Designing an antibody Fv against a Calidithermus CdiI protein

A glutamate within reach of both antibody chains marks this site on the CdiI immunity protein domain-containing protein from Calidithermus. The site also offers an acidic helix face, a cluster of arginines and a hydrophobic patch between helices. All structures and binding outcomes here are computed predictions, not measurements.

Target sequence: MDKTEFPLFHSFVTTWFSEGMDFSELDSVADEMAHSVRQQTKKDFLREVELMLEARDWKTVGEFVKEHGRRRLSPERLEQMLLTIKKHLEIGIRNHENIFGLD

Starting Fv: VH: EVQLVESGGGLVKPGGSLKLSCAASGFTIGEKDMSWVRQSPEKRLEWVAEVYGFSDDTYYPDTLTGRFTISRDNAKNTLYLEMTSLRSEDTAMYYCASISFFTGYWGQGTLVTVSA VL: DIVMTQSPSSLAVSVGEKVTMSCRSSQSLTSPLFGISFLAWFQQKPGQSPKMLIYWASKRASGVPDRFTGSGSGTDFTLTISSVQAEDLAVYYCKQAASGRTFGGGTKLEIK

Computed backbone of the complex, before any changes:
Amino acid sequence: MDKTEFPLFHSFVTTWFSEGMDFSELDSVADEMAHSVRQQTKKDFLREVELMLEARDWKTVGEFVKEHGRRRLSPERLEQMLLTIKKHLEIGIRNHENIFGLD
Amino acid sequence: EVQLVESGGGLVKPGGSLKLSCAASGFTIGEKDMSWVRQSPEKRLEWVAEVYGFSDDTYYPDTLTGRFTISRDNAKNTLYLEMTSLRSEDTAMYYCASISFFTGYWGQGTLVTVSA
Amino acid sequence: DIVMTQSPSSLAVSVGEKVTMSCRSSQSLTSPLFGISFLAWFQQKPGQSPKMLIYWASKRASGVPDRFTGSGSGTDFTLTISSVQAEDLAVYYCKQAASGRTFGGGTKLEIK
Repeated sequence: MDKTEFPLFHSFVTTWFSEGMDFSELDSVADEMAHSVRQQTKKDFLREVELMLEARDWKTVGEFVKEHGRRRLSPERLEQMLLTIKKHLEIGIRNHENIFGLD
Repeated sequence: EVQLVESGGGLVKPGGSLKLSCAASGFTIGEKDMSWVRQSPEKRLEWVAEVYGFSDDTYYPDTLTGRFTISRDNAKNTLYLEMTSLRSEDTAMYYCASISFFTGYWGQGTLVTVSA
Repeated sequence: DIVMTQSPSSLAVSVGEKVTMSCRSSQSLTSPLFGISFLAWFQQKPGQSPKMLIYWASKRASGVPDRFTGSGSGTDFTLTISSVQAEDLAVYYCKQAASGRTFGGGTKLEIK
């Protein structure tokens, strides 16, 4: 798993975890992230997340998060994190489409 | 209810060593990033050590590397700061903290005085 | 390391007055991809530990009155208290988390 192939997930784990993120705050962080980025960025990030969820290679994702996000998350927590990010990206994409039409 | 209670401060001579403790309750210490932050007599705040949640990785500012060691004991839900080669400029109130994006929990602090 | 500079170092105002204070960083605190600034403001009342007021430059922490407003991006940030109350007597610190963690020197607010 290479940071050049997953640049938005890399950016998420290196910048959003920098403040000493409490894992219980992830839902609110993902919500704020989705509101702070443009529509194409949401779609690109959703694509990265869906690739990881489809592959289910939790050892590789876990090593990526440990290296760049400073955490050793269980497969269950990694999946929960990705599903939480996916949820808020999907909401953000749909809300933009409802206001401005398809982009 | 989250509580952080520091202990182990006191008067120590230059060159001495001291080990601070922070008892945490209301959360699991291994699941949050934990920090030591000190405040000088001039009221300057300085981050001195951090250990990351779900990990044993640590962080120290460059100016303090080698003299201070952060650690935790998950079984006791307790954070430690071991300080060596103490100098008068290390005199400060030492706070145990767990700071995230939306919240900041701080103890009341423990005073360390380094004086001849 | 990122240097944080606060001004003024102290000020005194009457209850009901508006206060602004400044925090400047030596490097941008704003994420280029996400547009979020990794700057927080803390309040420390006499004899107490610091308490978070503002995160991400402009978001109020839970329970913080709406008279406290954070603003700014990049390297220049401001905390505003729209109508100072007696209980606002404190030292106010900015803190960055973009690269390591650094506090500003603080601004002492006194009530006349």

Binder residues are labelled HC (heavy chain) or LC (light chain), and unlabelled residues are the target's; numbering is sequential along each chain. At the start, that glutamate, Glu19, pairs with LC Lys95. CDR-H3 lies against Glu25, CDR-H1 and CDR-H2 meet the arginines, and CDR-L1 covers the hydrophobic patch around Phe12 and Met33.

Design 1. From what the model says, HC Y52E/S100H with LC R101Q likely diminishes binding greatly. In the starting Fv, HC Tyr52 rests against Arg70, HC Ser100 hydrogen-bonds to Glu25, and LC Arg101 holds the Ser18 backbone while lying against Glu19. The mutant cannot be placed reliably, so we have no new contacts to read and cannot single out a culprit. The start remains the running best.

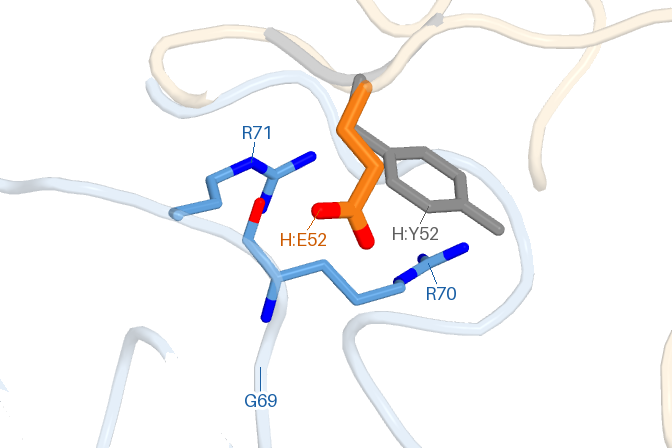
HC Y52E laid onto the earlier pose, with the old side chain gray, the new one orange, and target residues Gly69, Arg70 and Arg71 blue. Only one of the repeated predictions is pictured each time, with dashes for its possible hydrogen bonds; only those that persist from model to model count as bonds in the text.

Design 2. HC F102L with LC L33N/F38R in the binder: likely a poorer binder than the running best. The smaller HC Leu102 keeps Glu25 and Ser28 but misses Val29. LC Asn33 gains a hydrogen bond to Ser11, and LC Arg38 one to the Thr15 backbone. Across the interface, however, HC Phe54 loses Leu73 and its backbone bond with Arg72, which may outweigh the new polar contacts.

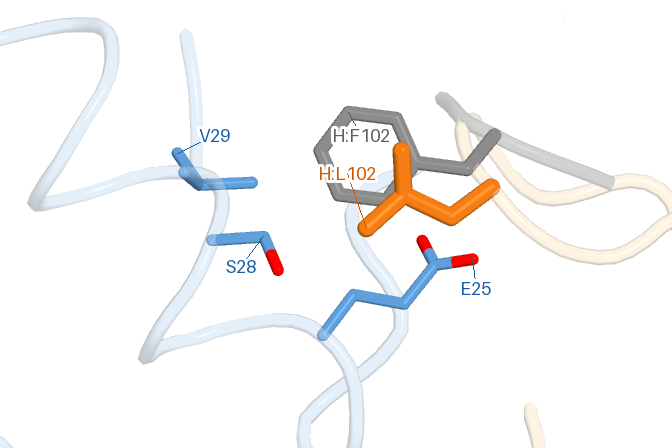
HC F102L beside target Glu25, Ser28 and Val29.

Design 3. The predicted verdict on HC F102L with LC P32E/A97S is improved binding. HC Leu102 gives up Ser28 and Val29 but bonds to Glu25 through its backbone. LC Glu32, like the proline, makes no lasting contact, and LC Ser97 only grazes Glu19, losing the alanine's backbone bond to Ser18. The benefit may be indirect: HC Gly53 now bonds to Arg71, and CDR-L1 adds packing against Thr15 and Glu32. All three mutations carry forward.

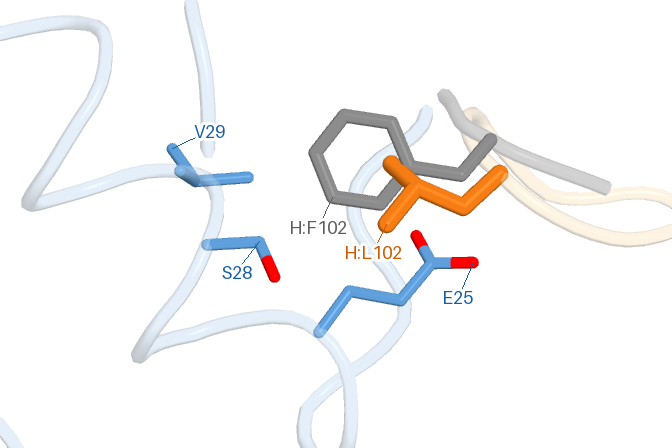
HC F102L with target Glu25, Ser28 and Val29.

Design 4. Adding HC F54Y/T103G to the binder should make binding weaker. In CDR-H2, HC Tyr54 keeps the ring contacts with Phe23, Arg71 and Leu73, adds Met21, and trades packing against Arg77 for a hydrogen bond. HC position 103 only brushes Glu25 either way. These contacts hardly explain the drop, though glycine may loosen CDR-H3, and the HC Gly53 bond to Arg71 disappears. Neither mutation is kept.

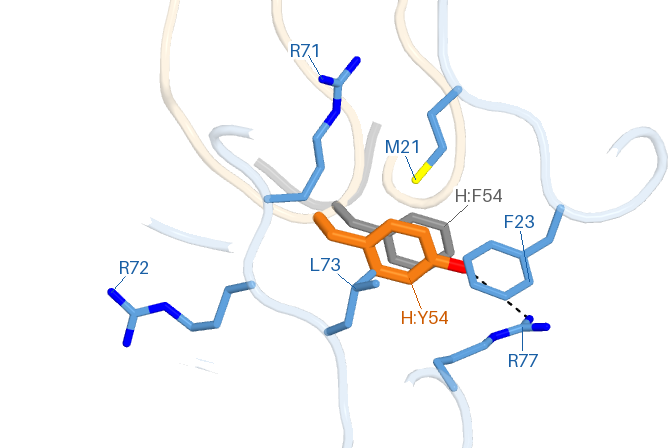
HC F54Y among target Met21, Phe23, Arg71, Leu73 and Arg77.

Design 5. Once HC K32N/L102N is made, the modelled interaction with the target is badly undermined. HC Lys32 had a salt bridge to Asp22, which the short, neutral asparagine scarcely reaches. HC Asn102 likewise lets go of Glu25, losing both packing and the backbone bond. Releasing two acidic residues at once plausibly accounts for the fall, and the pair is discarded.

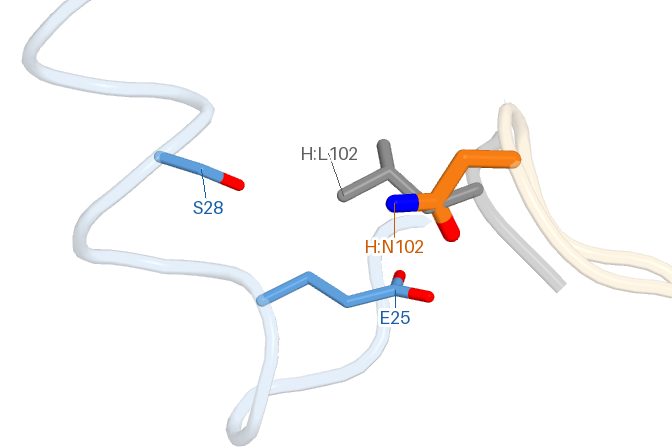
HC L102N near target Glu25 and Ser28.

Design 6. Let's talk about HC L102K with LC F34Y. The pair is predicted to help binding. HC Lys102 lies along Glu25 and hydrogen-bonds to Ser28, bringing a positive charge that should suit this acidic helix. LC Tyr34 stays against Thr15, Met33 and Val37, but bonds to the Phe12 backbone in place of packing against Ser11, Phe12 and Trp16. Either mutation could supply the gain, and both join the running best.

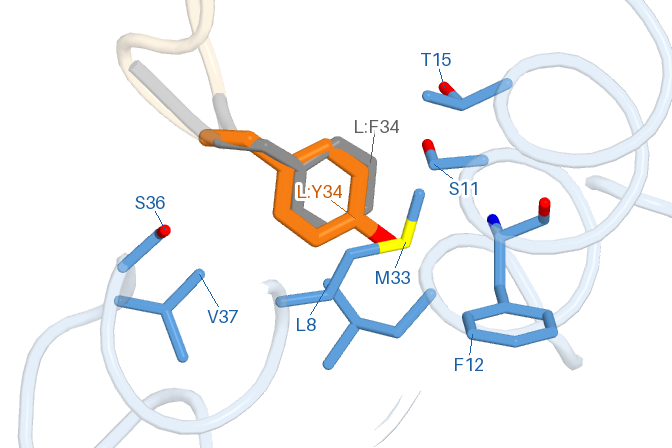
LC F34Y among target Phe12, Thr15, Met33, Ser36 and Val37.

Design 7. From what the model says, LC K95N/R101Y likely diminishes binding sharply. In CDR-L3, LC Lys95 had paired with Glu19 and LC Arg101 had bonded to the Ser18 backbone. No trustworthy complex emerges for the mutant. Removing two positive charges near that glutamate is a reasonable suspect, and both original residues stay.

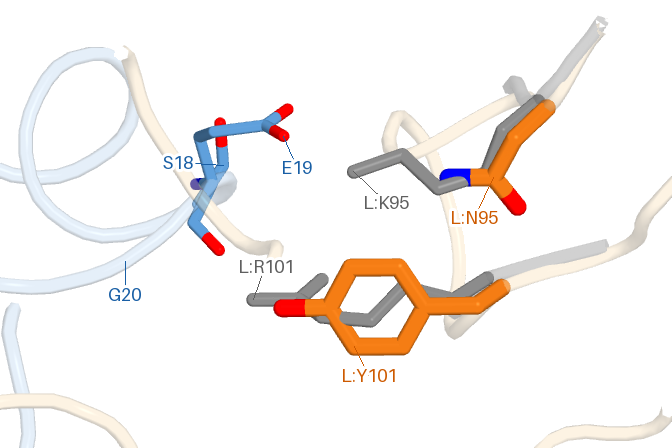
LC K95N/R101Y laid onto the earlier pose, by target Ser18, Glu19 and Gly20.

Design 8. HC K102Y with LC L33T in the binder: likely a far poorer binder than the running best. The mutations remove the lysine that met Glu25 and Ser28 and the leucine that covered Leu8 and Val37. Where their replacements sit is uncertain. Lost charge or lost hydrophobic cover could matter, but bulk alone is a weak explanation, since phenylalanine fits at HC position 102 in the starting Fv. The running best stands.

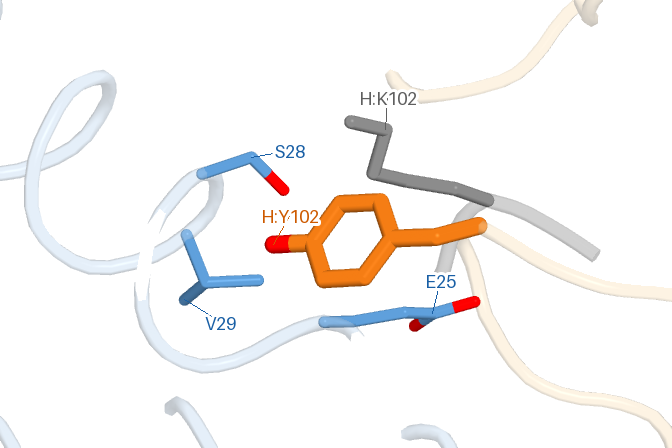
HC K102Y laid onto the earlier pose, by target Glu25, Ser28 and Val29.

Design 9. The computed verdict on HC F101Y/T103V with LC S97A is essentially unchanged binding. HC Tyr101 keeps Glu19 and Val29, exchanges Trp16 for Glu25, and gains a hydrogen bond to Ser28. Meanwhile HC Val103 and LC Ala97 lose their predecessors' hydrogen bonds to Glu25 and Glu19, respectively. Gains and losses may simply cancel, and nothing carries forward.

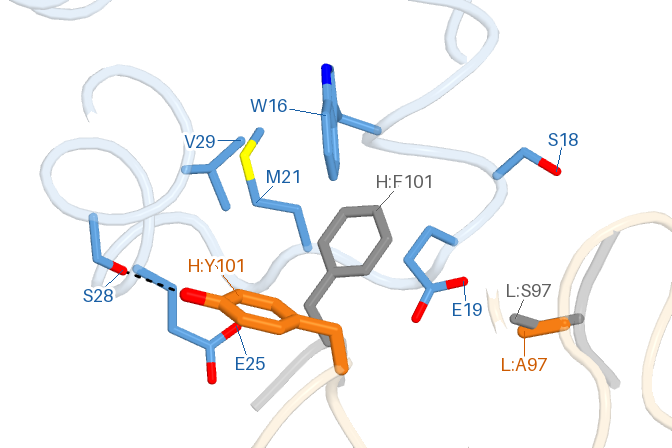
HC F101Y and LC S97A with target Trp16, Ser18, Glu19, Glu25, Ser28 and Val29.

Design 10. Adding HC Y52Q and LC S97R should leave binding about the same. HC Tyr52 had leaned on Arg70 and Arg71; glutamine keeps only Arg71 but hydrogen-bonds to it. LC Arg97 replaces the serine's bond to Glu19 with packing and a bond to its backbone, forming no salt bridge despite the charge. These look like even trades, and the running best is retained.

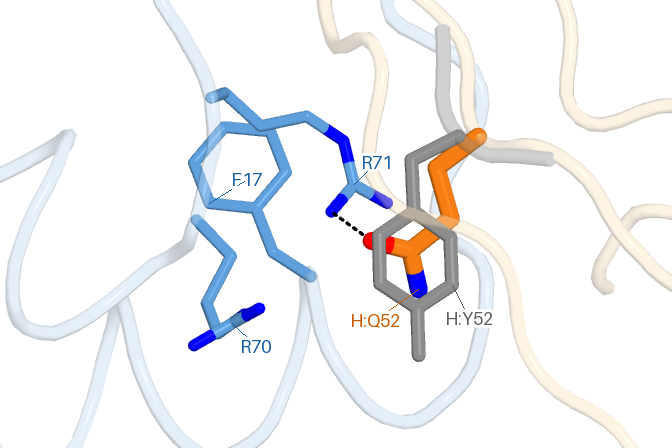
HC Y52Q near target Phe17, Arg70 and Arg71.

Design 11. Once LC S31A/Y34F is made, the predicted interaction is strengthened. Without the hydroxyl, LC Phe34 gives up the Phe12 backbone bond and settles among Leu8, Ser11, Phe12, Met33, Val37 and Phe45, a largely nonpolar pocket. LC Ala31 just brushes Thr15, where serine had no stable contact. This becomes the running best. It hints that design 6 owed more to its lysine than its tyrosine, although neither comparison isolates the ring.

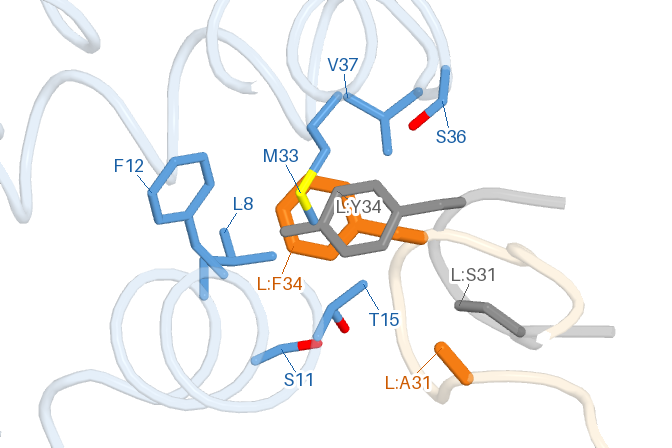
LC S31A/Y34F with target Leu8, Ser11, Phe12, Thr15, Met33 and Val37.

Design 12. Let's talk about HC K32Y/D33Q/T103Y. It is expected to hurt binding severely. HC Asp33 had gripped the Met21 backbone and formed a salt bridge with Arg71; glutamine merely skims the loop around Met21. HC Tyr32 rests on Ser24 instead of pairing with Asp22, and HC Tyr103 loses the threonine's bond to Glu25. The larger, neutral side chains apparently cannot reproduce this polar network, and all are dropped.

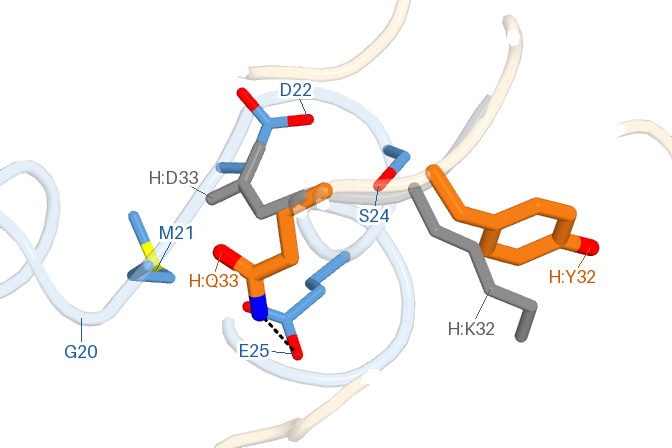
HC K32Y/D33Q near target Gly20, Met21, Asp22 and Ser24, with the old binder laid onto the new pose.

Design 13. From what the model says, HC D57P/F101Y with LC F34T likely diminishes binding by a wide margin. HC Pro57 forfeits the aspartate's salt bridges to Arg70 and Arg72, and the small LC Thr34 reaches only Val37 in the pocket. HC Tyr101 keeps most of its packing and adds hydrogen bonds. It also appeared in design 9 without a net penalty, so the other two mutations are likelier causes. None is kept.

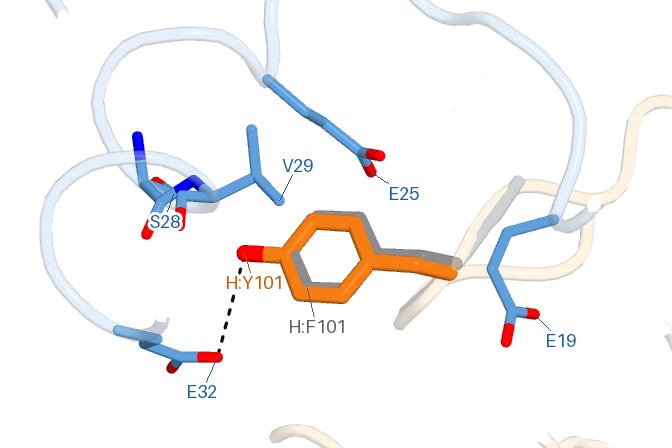
HC F101Y among target Glu19, Glu25, Ser28, Val29 and Glu32.

Design 14. HC D33R/I99V in the binder: likely a much poorer binder than the running best. HC Arg33 retains only Gly20, losing the Met21 backbone bonds and the Arg71 salt bridge. HC Ile99 had little contact with Glu19 and Gly20, and valine has none that lasts. The charge reversal near Arg71 is therefore the more probable cause, and the design is set aside.

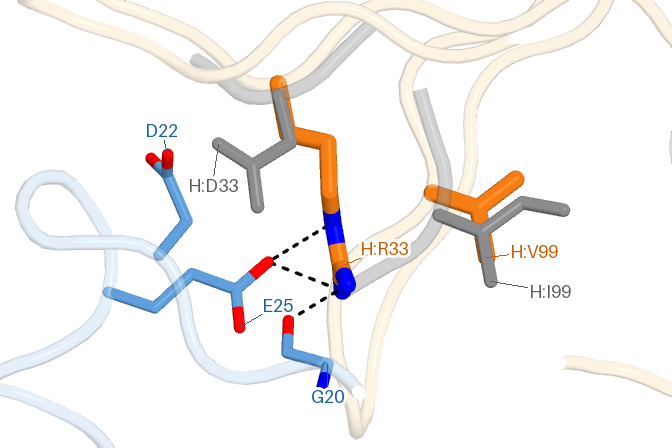
HC D33R/I99V near target Gly20, Asp22 and Glu25, with the old binder laid onto the new pose.

Design 15. The predicted verdict on HC I99Y with LC L33M/K95H is greatly reduced binding. HC Tyr99 remains as marginal to Glu19 and Gly20 as the isoleucine. LC Met33 keeps Leu8 and Ser11 but loses Pro7, and LC His95 loses what had become a faint contact with Glu19. Such small changes do not explain so large a drop, though CDR-H1 also loosens on Met21 and Asp22, perhaps because the new rings disturb the loops. These mutations are not adopted.

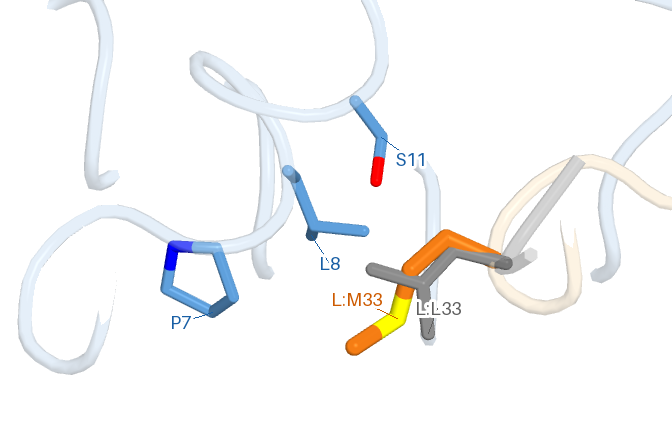
LC L33M beside target Pro7, Leu8 and Ser11.

The best overall is design 11, which differs from the start by HC F102K and LC S31A/P32E/A97S. It is predicted to bind far better than the starting Fv, and its interface is modelled with confidence.

Final Fv: VH: EVQLVESGGGLVKPGGSLKLSCAASGFTIGEKDMSWVRQSPEKRLEWVAEVYGFSDDTYYPDTLTGRFTISRDNAKNTLYLEMTSLRSEDTAMYYCASISFKTGYWGQGTLVTVSA VL: DIVMTQSPSSLAVSVGEKVTMSCRSSQSLTAELFGISFLAWFQQKPGQSPKMLIYWASKRASGVPDRFTGSGSGTDFTLTISSVQAEDLAVYYCKQSASGRTFGGGTKLEIK

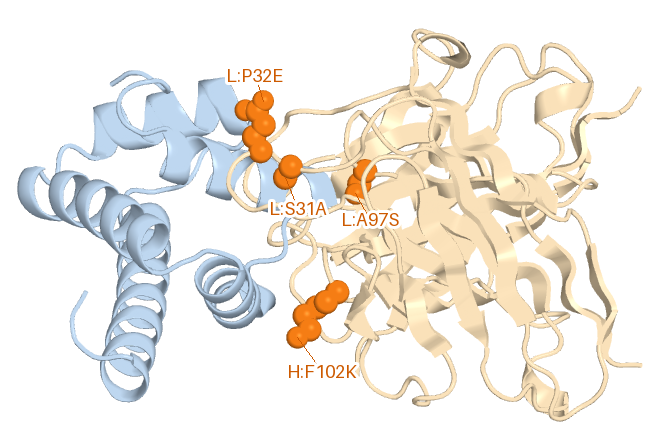
The whole final complex, with the target pale blue, the binder pale orange, and side chains that differ from the start as orange spheres.

The predictions favor a binder that matches each part of this site, though mutations always came in groups, so individual preferences are inferences. The hydrophobic pocket suits an aromatic ring at LC position 34, probably phenylalanine, with LC Leu33 alongside. HC Phe54 supplies a ring for Phe23 and Leu73, and HC position 101 appears to accept phenylalanine or tyrosine against Glu19 and Val29.

The arginines call for acids: HC Glu31 for Arg77, HC Asp33 for Arg71, and HC Asp57 for Arg70 and Arg72. The target's acids take lysines, with HC Lys32 on Asp22 and both HC Lys102 and LC Lys59 on Glu32 in the final model. Small hydroxyl residues, HC Ser100 and HC Thr103, serve Glu25, while LC Lys95 and LC Arg101 are best retained near Glu19.

HC position 52 and LC position 97 look more tolerant. The predictions argue against neutralizing or reversing the paired charges, shrinking the ring in the pocket, and assuming that extra hydrogen bonds will repay lost packing.